# Designing a minibinder against a DUF433 protein

The target was a DUF433 domain-containing protein from Cyanobacteriota.

Target sequence: MEITLDPELEKFIRNQVQSGQYCSLDEAINVALRLLATQTLASQGINKTPNVCGGDACVGKTRIPVWSLVSDRRLGMSDPEILAAFPTLSAVDLVNAWVYAERHLEEIESAIRENEVIMETEVE

Starting binder sequence: SIRLLRALRIPFNDNDGNDKYYIEFPFRDGDRWEFLYMVFDANDRLIGIYDSADDFLPYDSLQ

Predicted structure:
């Protein structure tokens, strides 16, 4: 198998081998591909289950829709703040949610638009 | 004065066949975000108020 790398990526990976971070180019490339595969498999931790949150995409086997997490992020919640507010979520769950949201932007935007509620309240 | 709050309306079903929804209200308590949950049935009747999702959304309800 032959591949063509962008010159900047080729320089980067060769420097990693030259610095002793990896024993060979083959090792460095295999590590990079394992990281990519792990990230890709992690994005499969999002499920659409009938009768759970109306069938919306949810994280793992929770009742936490991806669109609701995107809406929380737009409020200004950081990843650590979200993890603190939802103790059943892991950091991997949140990465899965963000990857899913980026790949399904229209679905997520439509769900937020349909389910976001603006309420008026008295403040003293 | 009136202050507008963003809340989320999230539908769910407890595997008992009854459609429900909850309203999730975010608020700040000092430097922390907290949530309040108001749970409604299909007829918009309030059936519960919770300060944690774990109290009304069983983690393993999807078995």

Every structure and effect reported here rests on computational prediction, not measurement.

## 1. Candidate N13D/I23F

When N13D/I23F was modeled, the stability of the complex was essentially unaffected, and the starting design remained the parent sequence. On the binder's first strand, Asn13 had rested against target Asn51. Asp13 lay against target Val52 instead, kept a backbone hydrogen bond to target Arg63 and added a salt bridge to it. On the second strand, Ile23 had no consistent partner, and Phe23 only grazed target Val117.

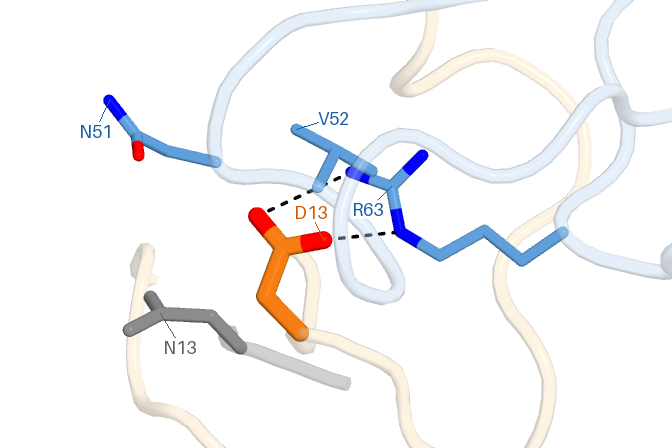
N13D beside target Asn51, Val52 and Arg63, with the old side chain gray, the new one orange and the target's residues blue. Only one of the repeated predictions is pictured each time, with dashes for its possible hydrogen bonds; the description keeps to bonds found in a majority of the models.

## 2. Candidate L4H/F35L

Once the binder took on L4H/F35L, its predicted engagement with the target was impaired, and the pair was dropped. First-strand Leu4 had touched target Ile118 and Glu120, while third-strand Phe35 had nestled among target Asp72, Met77, Ala85 and Phe86. The candidate could not be placed reliably. A more polar residue at 4 or a smaller one at 35 might have cost hydrophobic packing.

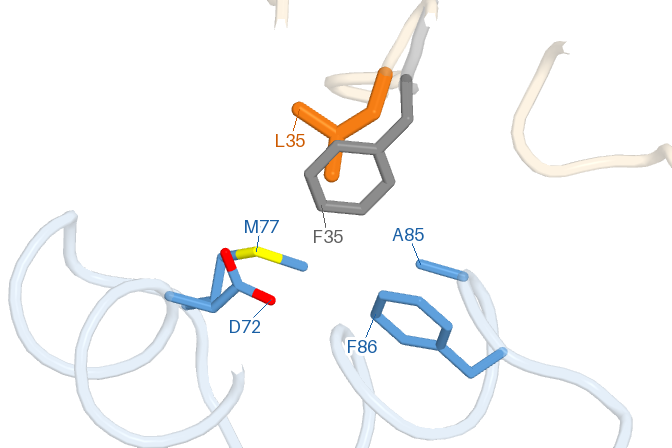
F35L laid onto the parent's pose, with target Asp72, Met77, Ala85 and Phe86.

## 3. Candidate F25R/L57G

The predicted affinity conferred by F25R/L57G trailed that of the parent sequence, which was retained. The binder's second-strand Phe25 had lain against target Met119, and its loop residue Leu57 against target Arg63. No dependable binding position emerged. Putting a charge beside methionine and removing a leucine side chain were both plausible causes.

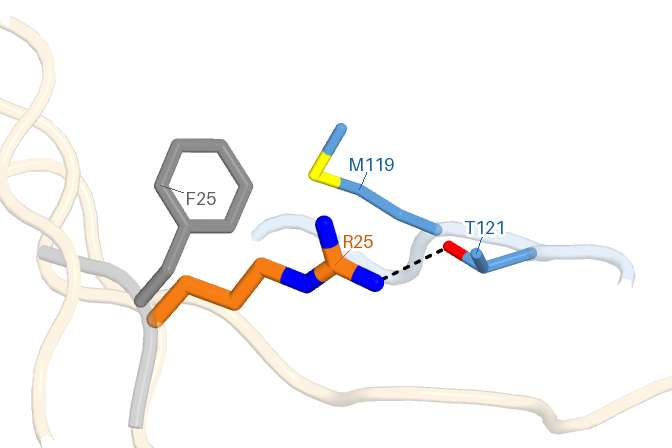
F25R with target Met119 and Thr121.

## 4. Candidate E24R

With E24R, the modeled complex seemed more tightly bound, and this candidate became the parent sequence. On the binder's second strand, Glu24 had held a negative charge close to target Asp72. Arg24 turned that likely repulsion into a salt bridge. Binder Arg6 also changed partners, giving up its bonds to target Ser71 and Asp72 for a salt bridge with target Glu116. The gain probably came from giving each of these two target acids its own arginine.

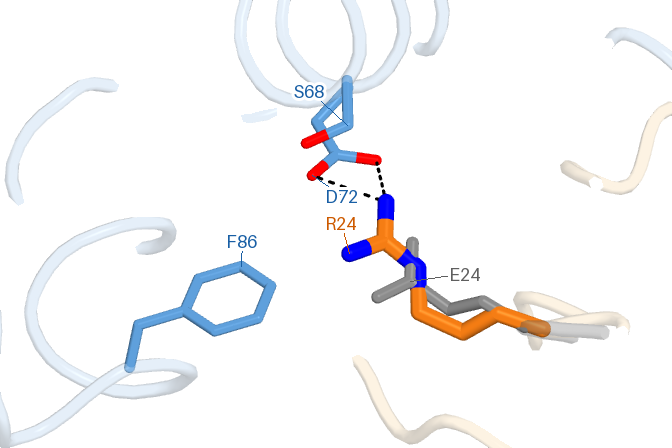
E24R with target Ser68, Asp72 and Phe86.

## 5. Candidate L4M/R24V

In terms of predicted binding, L4M/R24V made the binder far inferior to the parent sequence and was discarded. Binder Leu4 had contacted target Ile118 and Glu120, and binder Arg24 had paired with target Asp72. Valine could not supply that salt bridge, but the candidate's placement was too uncertain to interpret, and methionine may have contributed too.

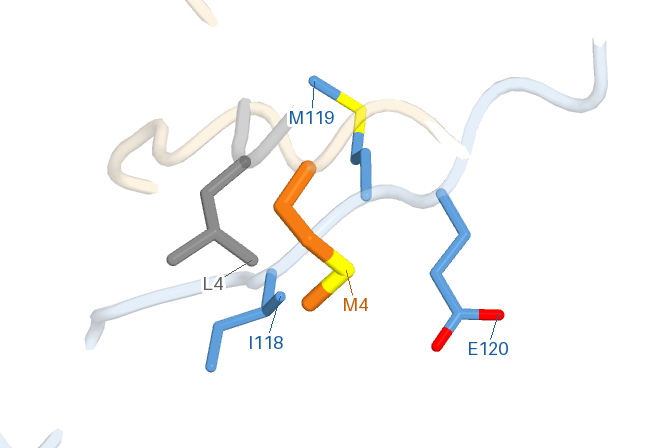
L4M with target Ile118, Met119 and Glu120.

## 6. Candidate P11R/S61P

The binder bearing P11R/S61P was predicted to stick to the target better than the parent sequence, and replaced it. First-strand Pro11 had touched target Cys53, whereas Arg11 formed a salt bridge with target Asp56. In the binder's terminal loop, Pro61 gave up serine's contact with target Arg63, while neighboring Leu62 gained one with target Val52. The new charge pair, a stiffer loop or both could have helped.

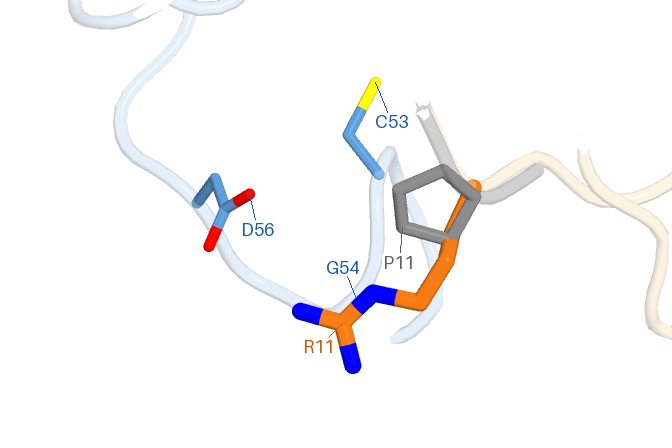
P11R with target Cys53, Gly54 and Asp56.

## 7. Candidate D54N/Y59H

When D54N/Y59H was modeled, the complex was stabilized, and both substitutions were carried forward. Neither binder loop position touched the target consistently, in the parent sequence or in the candidate, and binder Asp60 lost a salt bridge with target Arg63. The contacts did not explain this improvement.

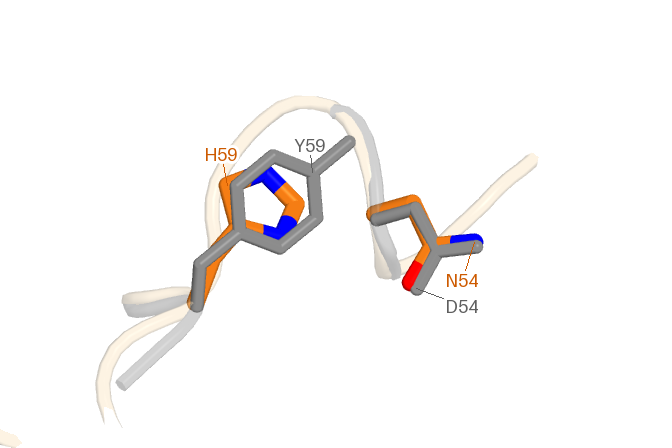
D54N/Y59H, with no target residue close enough to be drawn.

## 8. Candidate L5V/F35P

After the binder took on L5V/F35P, its predicted engagement was severely impaired, so the parent sequence stayed. First-strand Leu5 had shared a backbone hydrogen bond with target Met119, and binder Phe35 had pressed against target Met77 and Phe86. No trustworthy arrangement was found. Proline, lacking both an aromatic ring and a backbone NH, may have disturbed the third strand, although its effect was not separated from valine's.

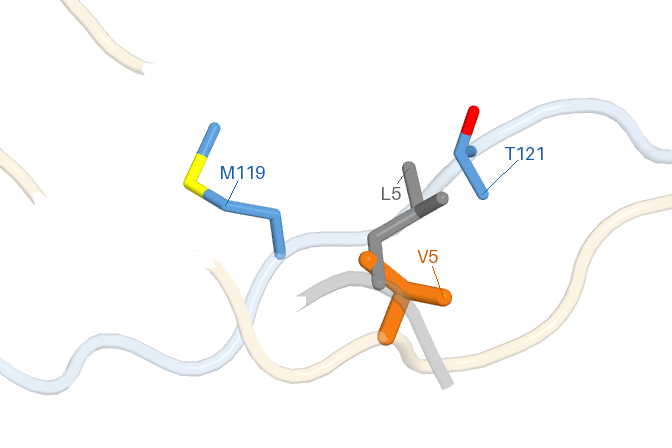
L5V with target Met119 and Thr121.

## 9. Candidate R24K/L62E

The computed affinity conferred by R24K/L62E fell far short of the parent sequence's, and neither substitution was kept. Binder Lys24 preserved the salt bridge with target Asp72. In the binder's terminal loop, however, Leu62 had fitted against target Val52, Lys61 and Arg63, and Glu62 made no lasting contact. This suggested a preference for nonpolar packing there despite the basic neighbors, though lysine may also have been an imperfect replacement for arginine.

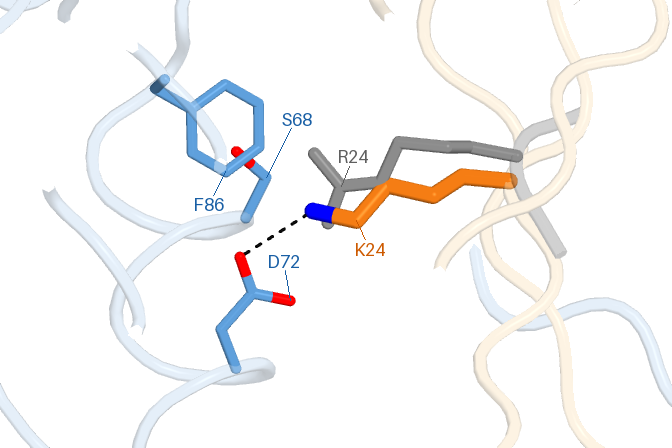
R24K with target Ser68, Asp72 and Phe86.

## 10. Candidate L5E/R24E

With L5E/R24E, the modeled complex seemed much more loosely bound, and the candidate was set aside. Binder Leu5 had bonded to the backbone of target Met119, and binder Arg24 had paired with target Asp72. The new contacts could not be assigned with confidence. Restoring an acid at 24 probably revived the repulsion relieved in candidate 4, while the part played by Glu5 was unresolved.

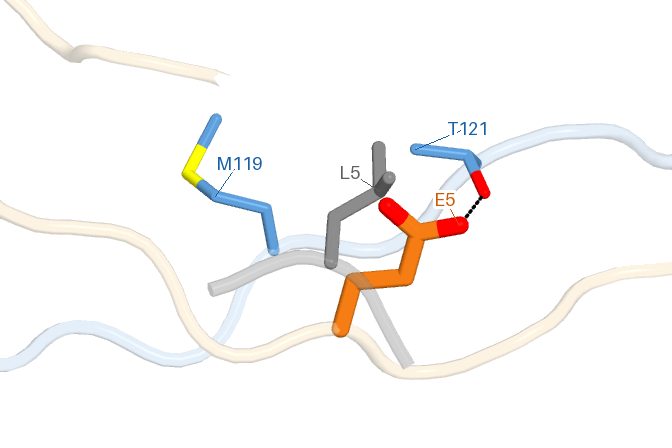
L5E with target Met119 and Thr121.

## 11. Candidate L5F/R11M

For binding the target, L5F/R11M was predicted to make the binder inferior to the parent sequence, which stood. Binder Phe5 lost the backbone bond to target Met119. Binder Met11 only brushed target Cys53 and Gly54, where arginine had packed, and could form no salt bridge with target Asp56. The binder also shifted, losing contacts with target Glu120 and Val123 while gaining others with Asn115 and Ile118. Either substitution could have been responsible.

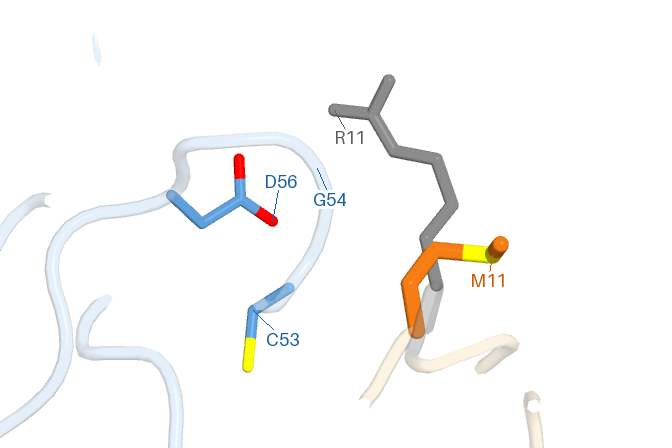
R11M with target Cys53, Gly54 and Asp56.

## 12. Candidate I2N/W33F

The binder bearing I2N/W33F was expected to stick less well than the parent sequence and was not kept. First-strand Ile2 had leaned on target Glu120, whereas Asn2 merely skimmed that region. Third-strand Trp33 had spanned target Leu75, Met77 and Glu81, but the smaller Phe33 reached only the first two. Reduced packing at either site could have accounted for the decline.

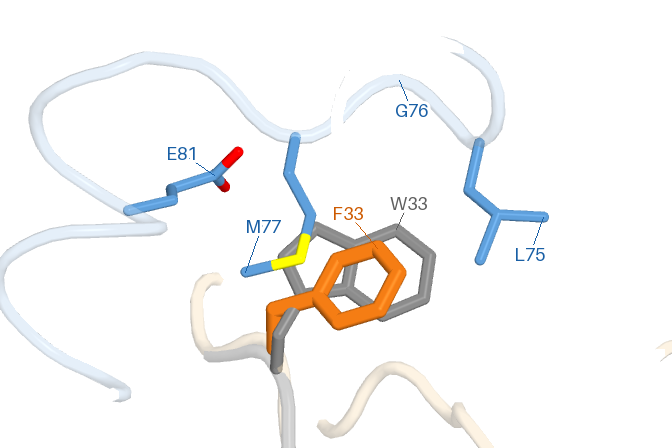
W33F with target Leu75, Gly76, Met77 and Glu81.

## 13. Candidate R11E

When R11E was modeled, the complex was destabilized, so the binder kept Arg11. Glutamate hardly reached target Cys53 and Gly54 and could not pair with target Asp56. Binder Arg9 also lost a hydrogen bond to target Asn115. This single substitution showed that position 11 mattered and, together with candidates 6 and 11, suggested that a long, positive side chain suited the site.

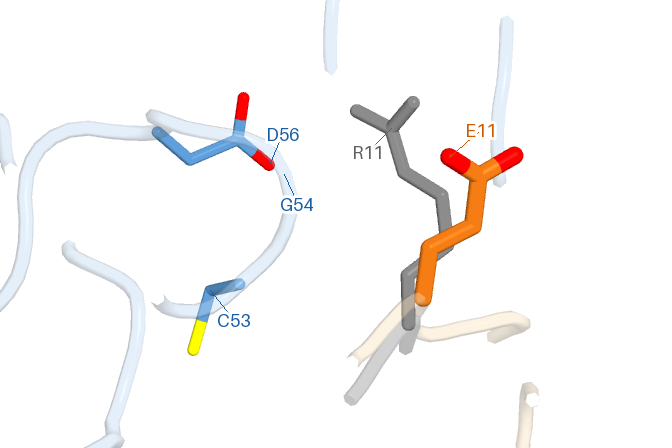
R11E with target Cys53, Gly54 and Asp56.

## 14. Candidate L5E/L62P

Once the binder took on L5E/L62P, its predicted engagement was roughly preserved, and the parent sequence was left unchanged. Binder Glu5 lost the backbone bond to target Met119 and only grazed target Ile118. Binder Pro62 kept leucine's contact with target Val52, though not those with Lys61 and Arg63. Unless the two effects canceled, the bond at 5 was dispensable, which pointed toward Glu24 as the main liability in candidate 10. Proline, unlike glutamate, may have supplied enough nonpolar contact at 62.

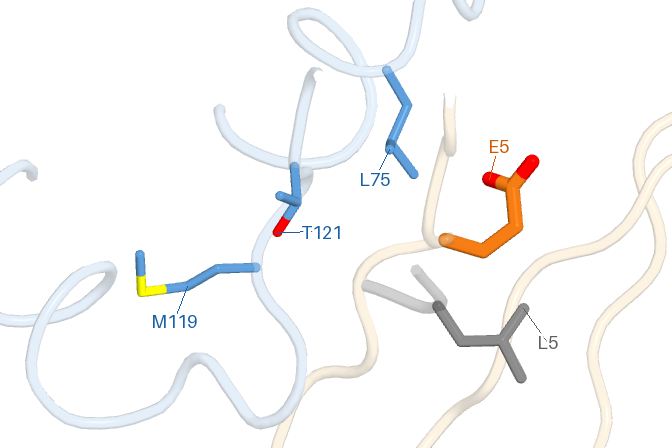
L5E with target Leu75, Met119 and Thr121.

## 15. Candidate P26I

The predicted affinity conferred by P26I about equaled that of the parent sequence, which stayed in place. On the binder's second strand, Ile26 lay against target Leu75 as proline had. Binder Arg6 gained a hydrogen bond to target Ser71 and packing with Leu75 and Glu116, while binder Ser1 and Ile2 let go of target Val123 and Glu120. These gains and losses may have balanced.

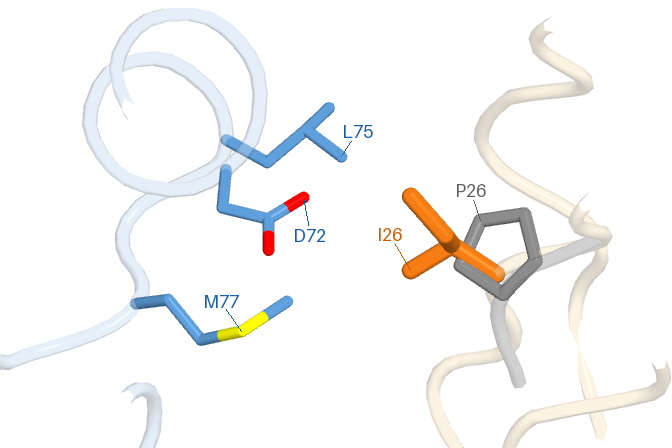
P26I with target Asp72, Leu75 and Met77.

## 16. Candidate S1L/W33Y

With S1L/W33Y, the modeled complex seemed more loosely bound, and the pair was dropped. At the binder's amino terminus, Leu1 kept the backbone pairing with target Val123 but lacked serine's additional hydrogen bond. Binder Tyr33 touched target Met77 and Glu81 but missed Leu75. As in candidate 12, a smaller ring covered only part of tryptophan's patch, although a second substitution again clouded the cause.

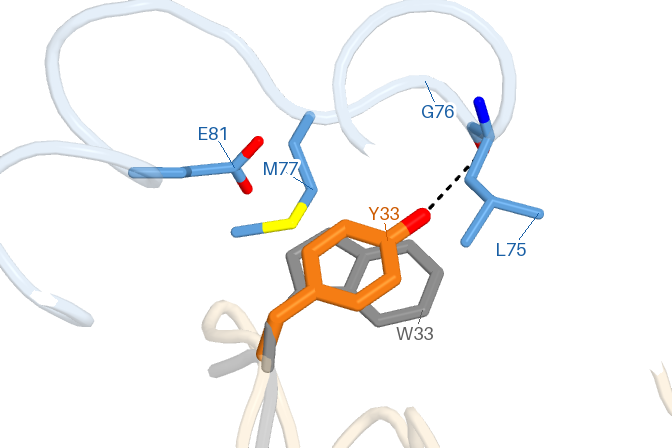
W33Y with target Leu75, Gly76, Met77 and Glu81.

## 17. Candidate P26I/A53P

In terms of predicted binding, P26I/A53P made the binder superior to the parent sequence, and both substitutions were adopted. The binder shifted, and its Ile26 reached target Met77 as well as Leu75. In a binder loop, Pro53 settled against target Phe86, where alanine had made no regular contact. Binder Arg6, Ser1 and Ile2 changed contacts as in candidate 15. Because P26I alone had been neutral, adding Pro53 evidently made the difference, perhaps through its own packing or in cooperation with Ile26.

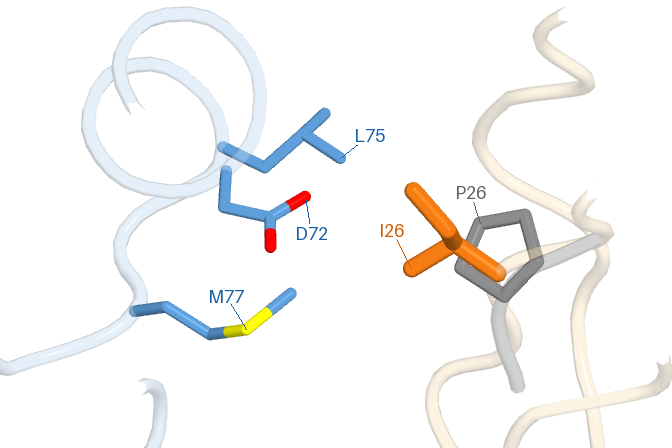
P26I with target Asp72, Leu75 and Met77.

## 18. Candidate R6E/D60G

The binder bearing R6E/D60G was predicted to stick far worse than the parent sequence and was discarded. First-strand Glu6 still bonded to target Ser71 and touched Leu75, but placed a negative charge beside target Glu116, where arginine had made a salt bridge. Loop residue Gly60 kept the backbone bond to target Arg63, while binder Pro53 and Asn54 lost contact with target Phe86 and Pro87. Repulsion was a likely cause, though glycine may also have loosened the loop.

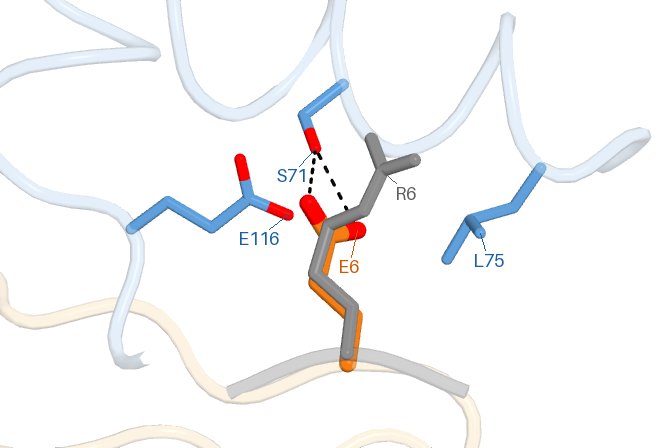
R6E with target Ser71, Leu75 and Glu116.

## 19. Candidate R9S/N15D

When R9S/N15D was modeled, the complex was greatly destabilized, and the parent sequence was retained. First-strand Ser9 kept the backbone pairing with target Asn115 but lost arginine's additional hydrogen bond to it. Loop residue Asn15 had lightly touched target Arg63, whereas Asp15 had no consistent partner. Binder Leu62 also lost its backbone bond to target Lys61 and its packing with Thr62. Both substitutions made the binder more negative, and neither could be singled out.

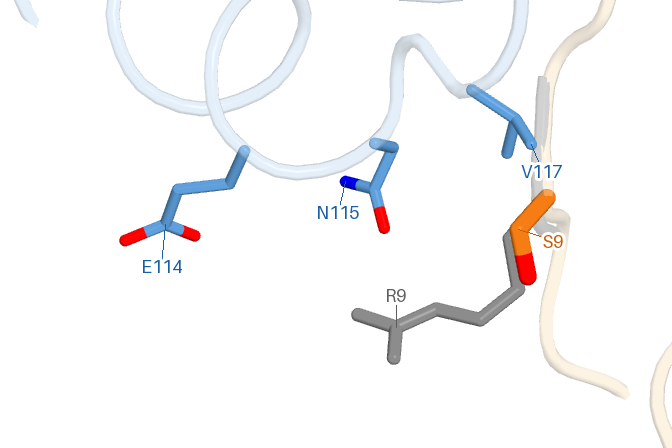
R9S with target Glu114, Asn115 and Val117.

## What the predictions favored

The best design was candidate 17, carrying P11R/E24R/P26I/A53P/D54N/Y59H/S61P. It was predicted to bind far better than the starting design, and its interface was modeled with confidence.

Final binder sequence: SIRLLRALRIRFNDNDGNDKYYIRFIFRDGDRWEFLYMVFDANDRLIGIYDSPNDFLPHDPLQ

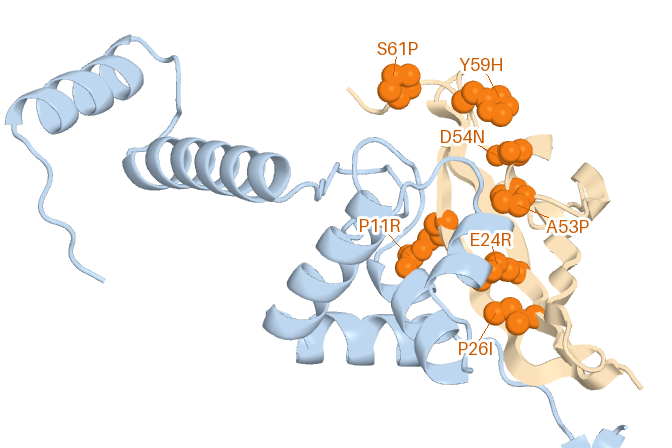
The whole final complex, with the target pale blue, the binder pale orange and the side chains that differ from the start as orange spheres.

The predictions favored a binder whose first strand paired with the target's backbone, Ala7 with target Val117 and Arg9 with target Asn115. Alongside these, the binder's nonpolar Leu8 and Ile10 rested against target Trp67.

They also favored positive side chains facing the target's acids. The clearest case was binder Arg24 opposite target Asp72. Binder Arg11 outperformed glutamate, although its salt bridge with target Asp56 was not among the final contacts. Support for binder Arg6 beside target Glu116, and for arginine at 9, came from paired substitutions and was less direct.

Around target Leu75, Met77, Ala85 and Phe86, the favored binder offered broad hydrophobic coverage through Ile26, Trp33, Phe35 and Pro53. Its terminal loop held target Val52 and Lys61 through Arg63, largely with nonpolar Leu62.

The predictions argued most directly against acids at binder positions 11 and 24. With the caution due to paired substitutions, they also discouraged acids at 6 and 62, a short side chain at 9, smaller rings at 33, loss of the aromatic ring at 25 or 35, and replacement of Leu4.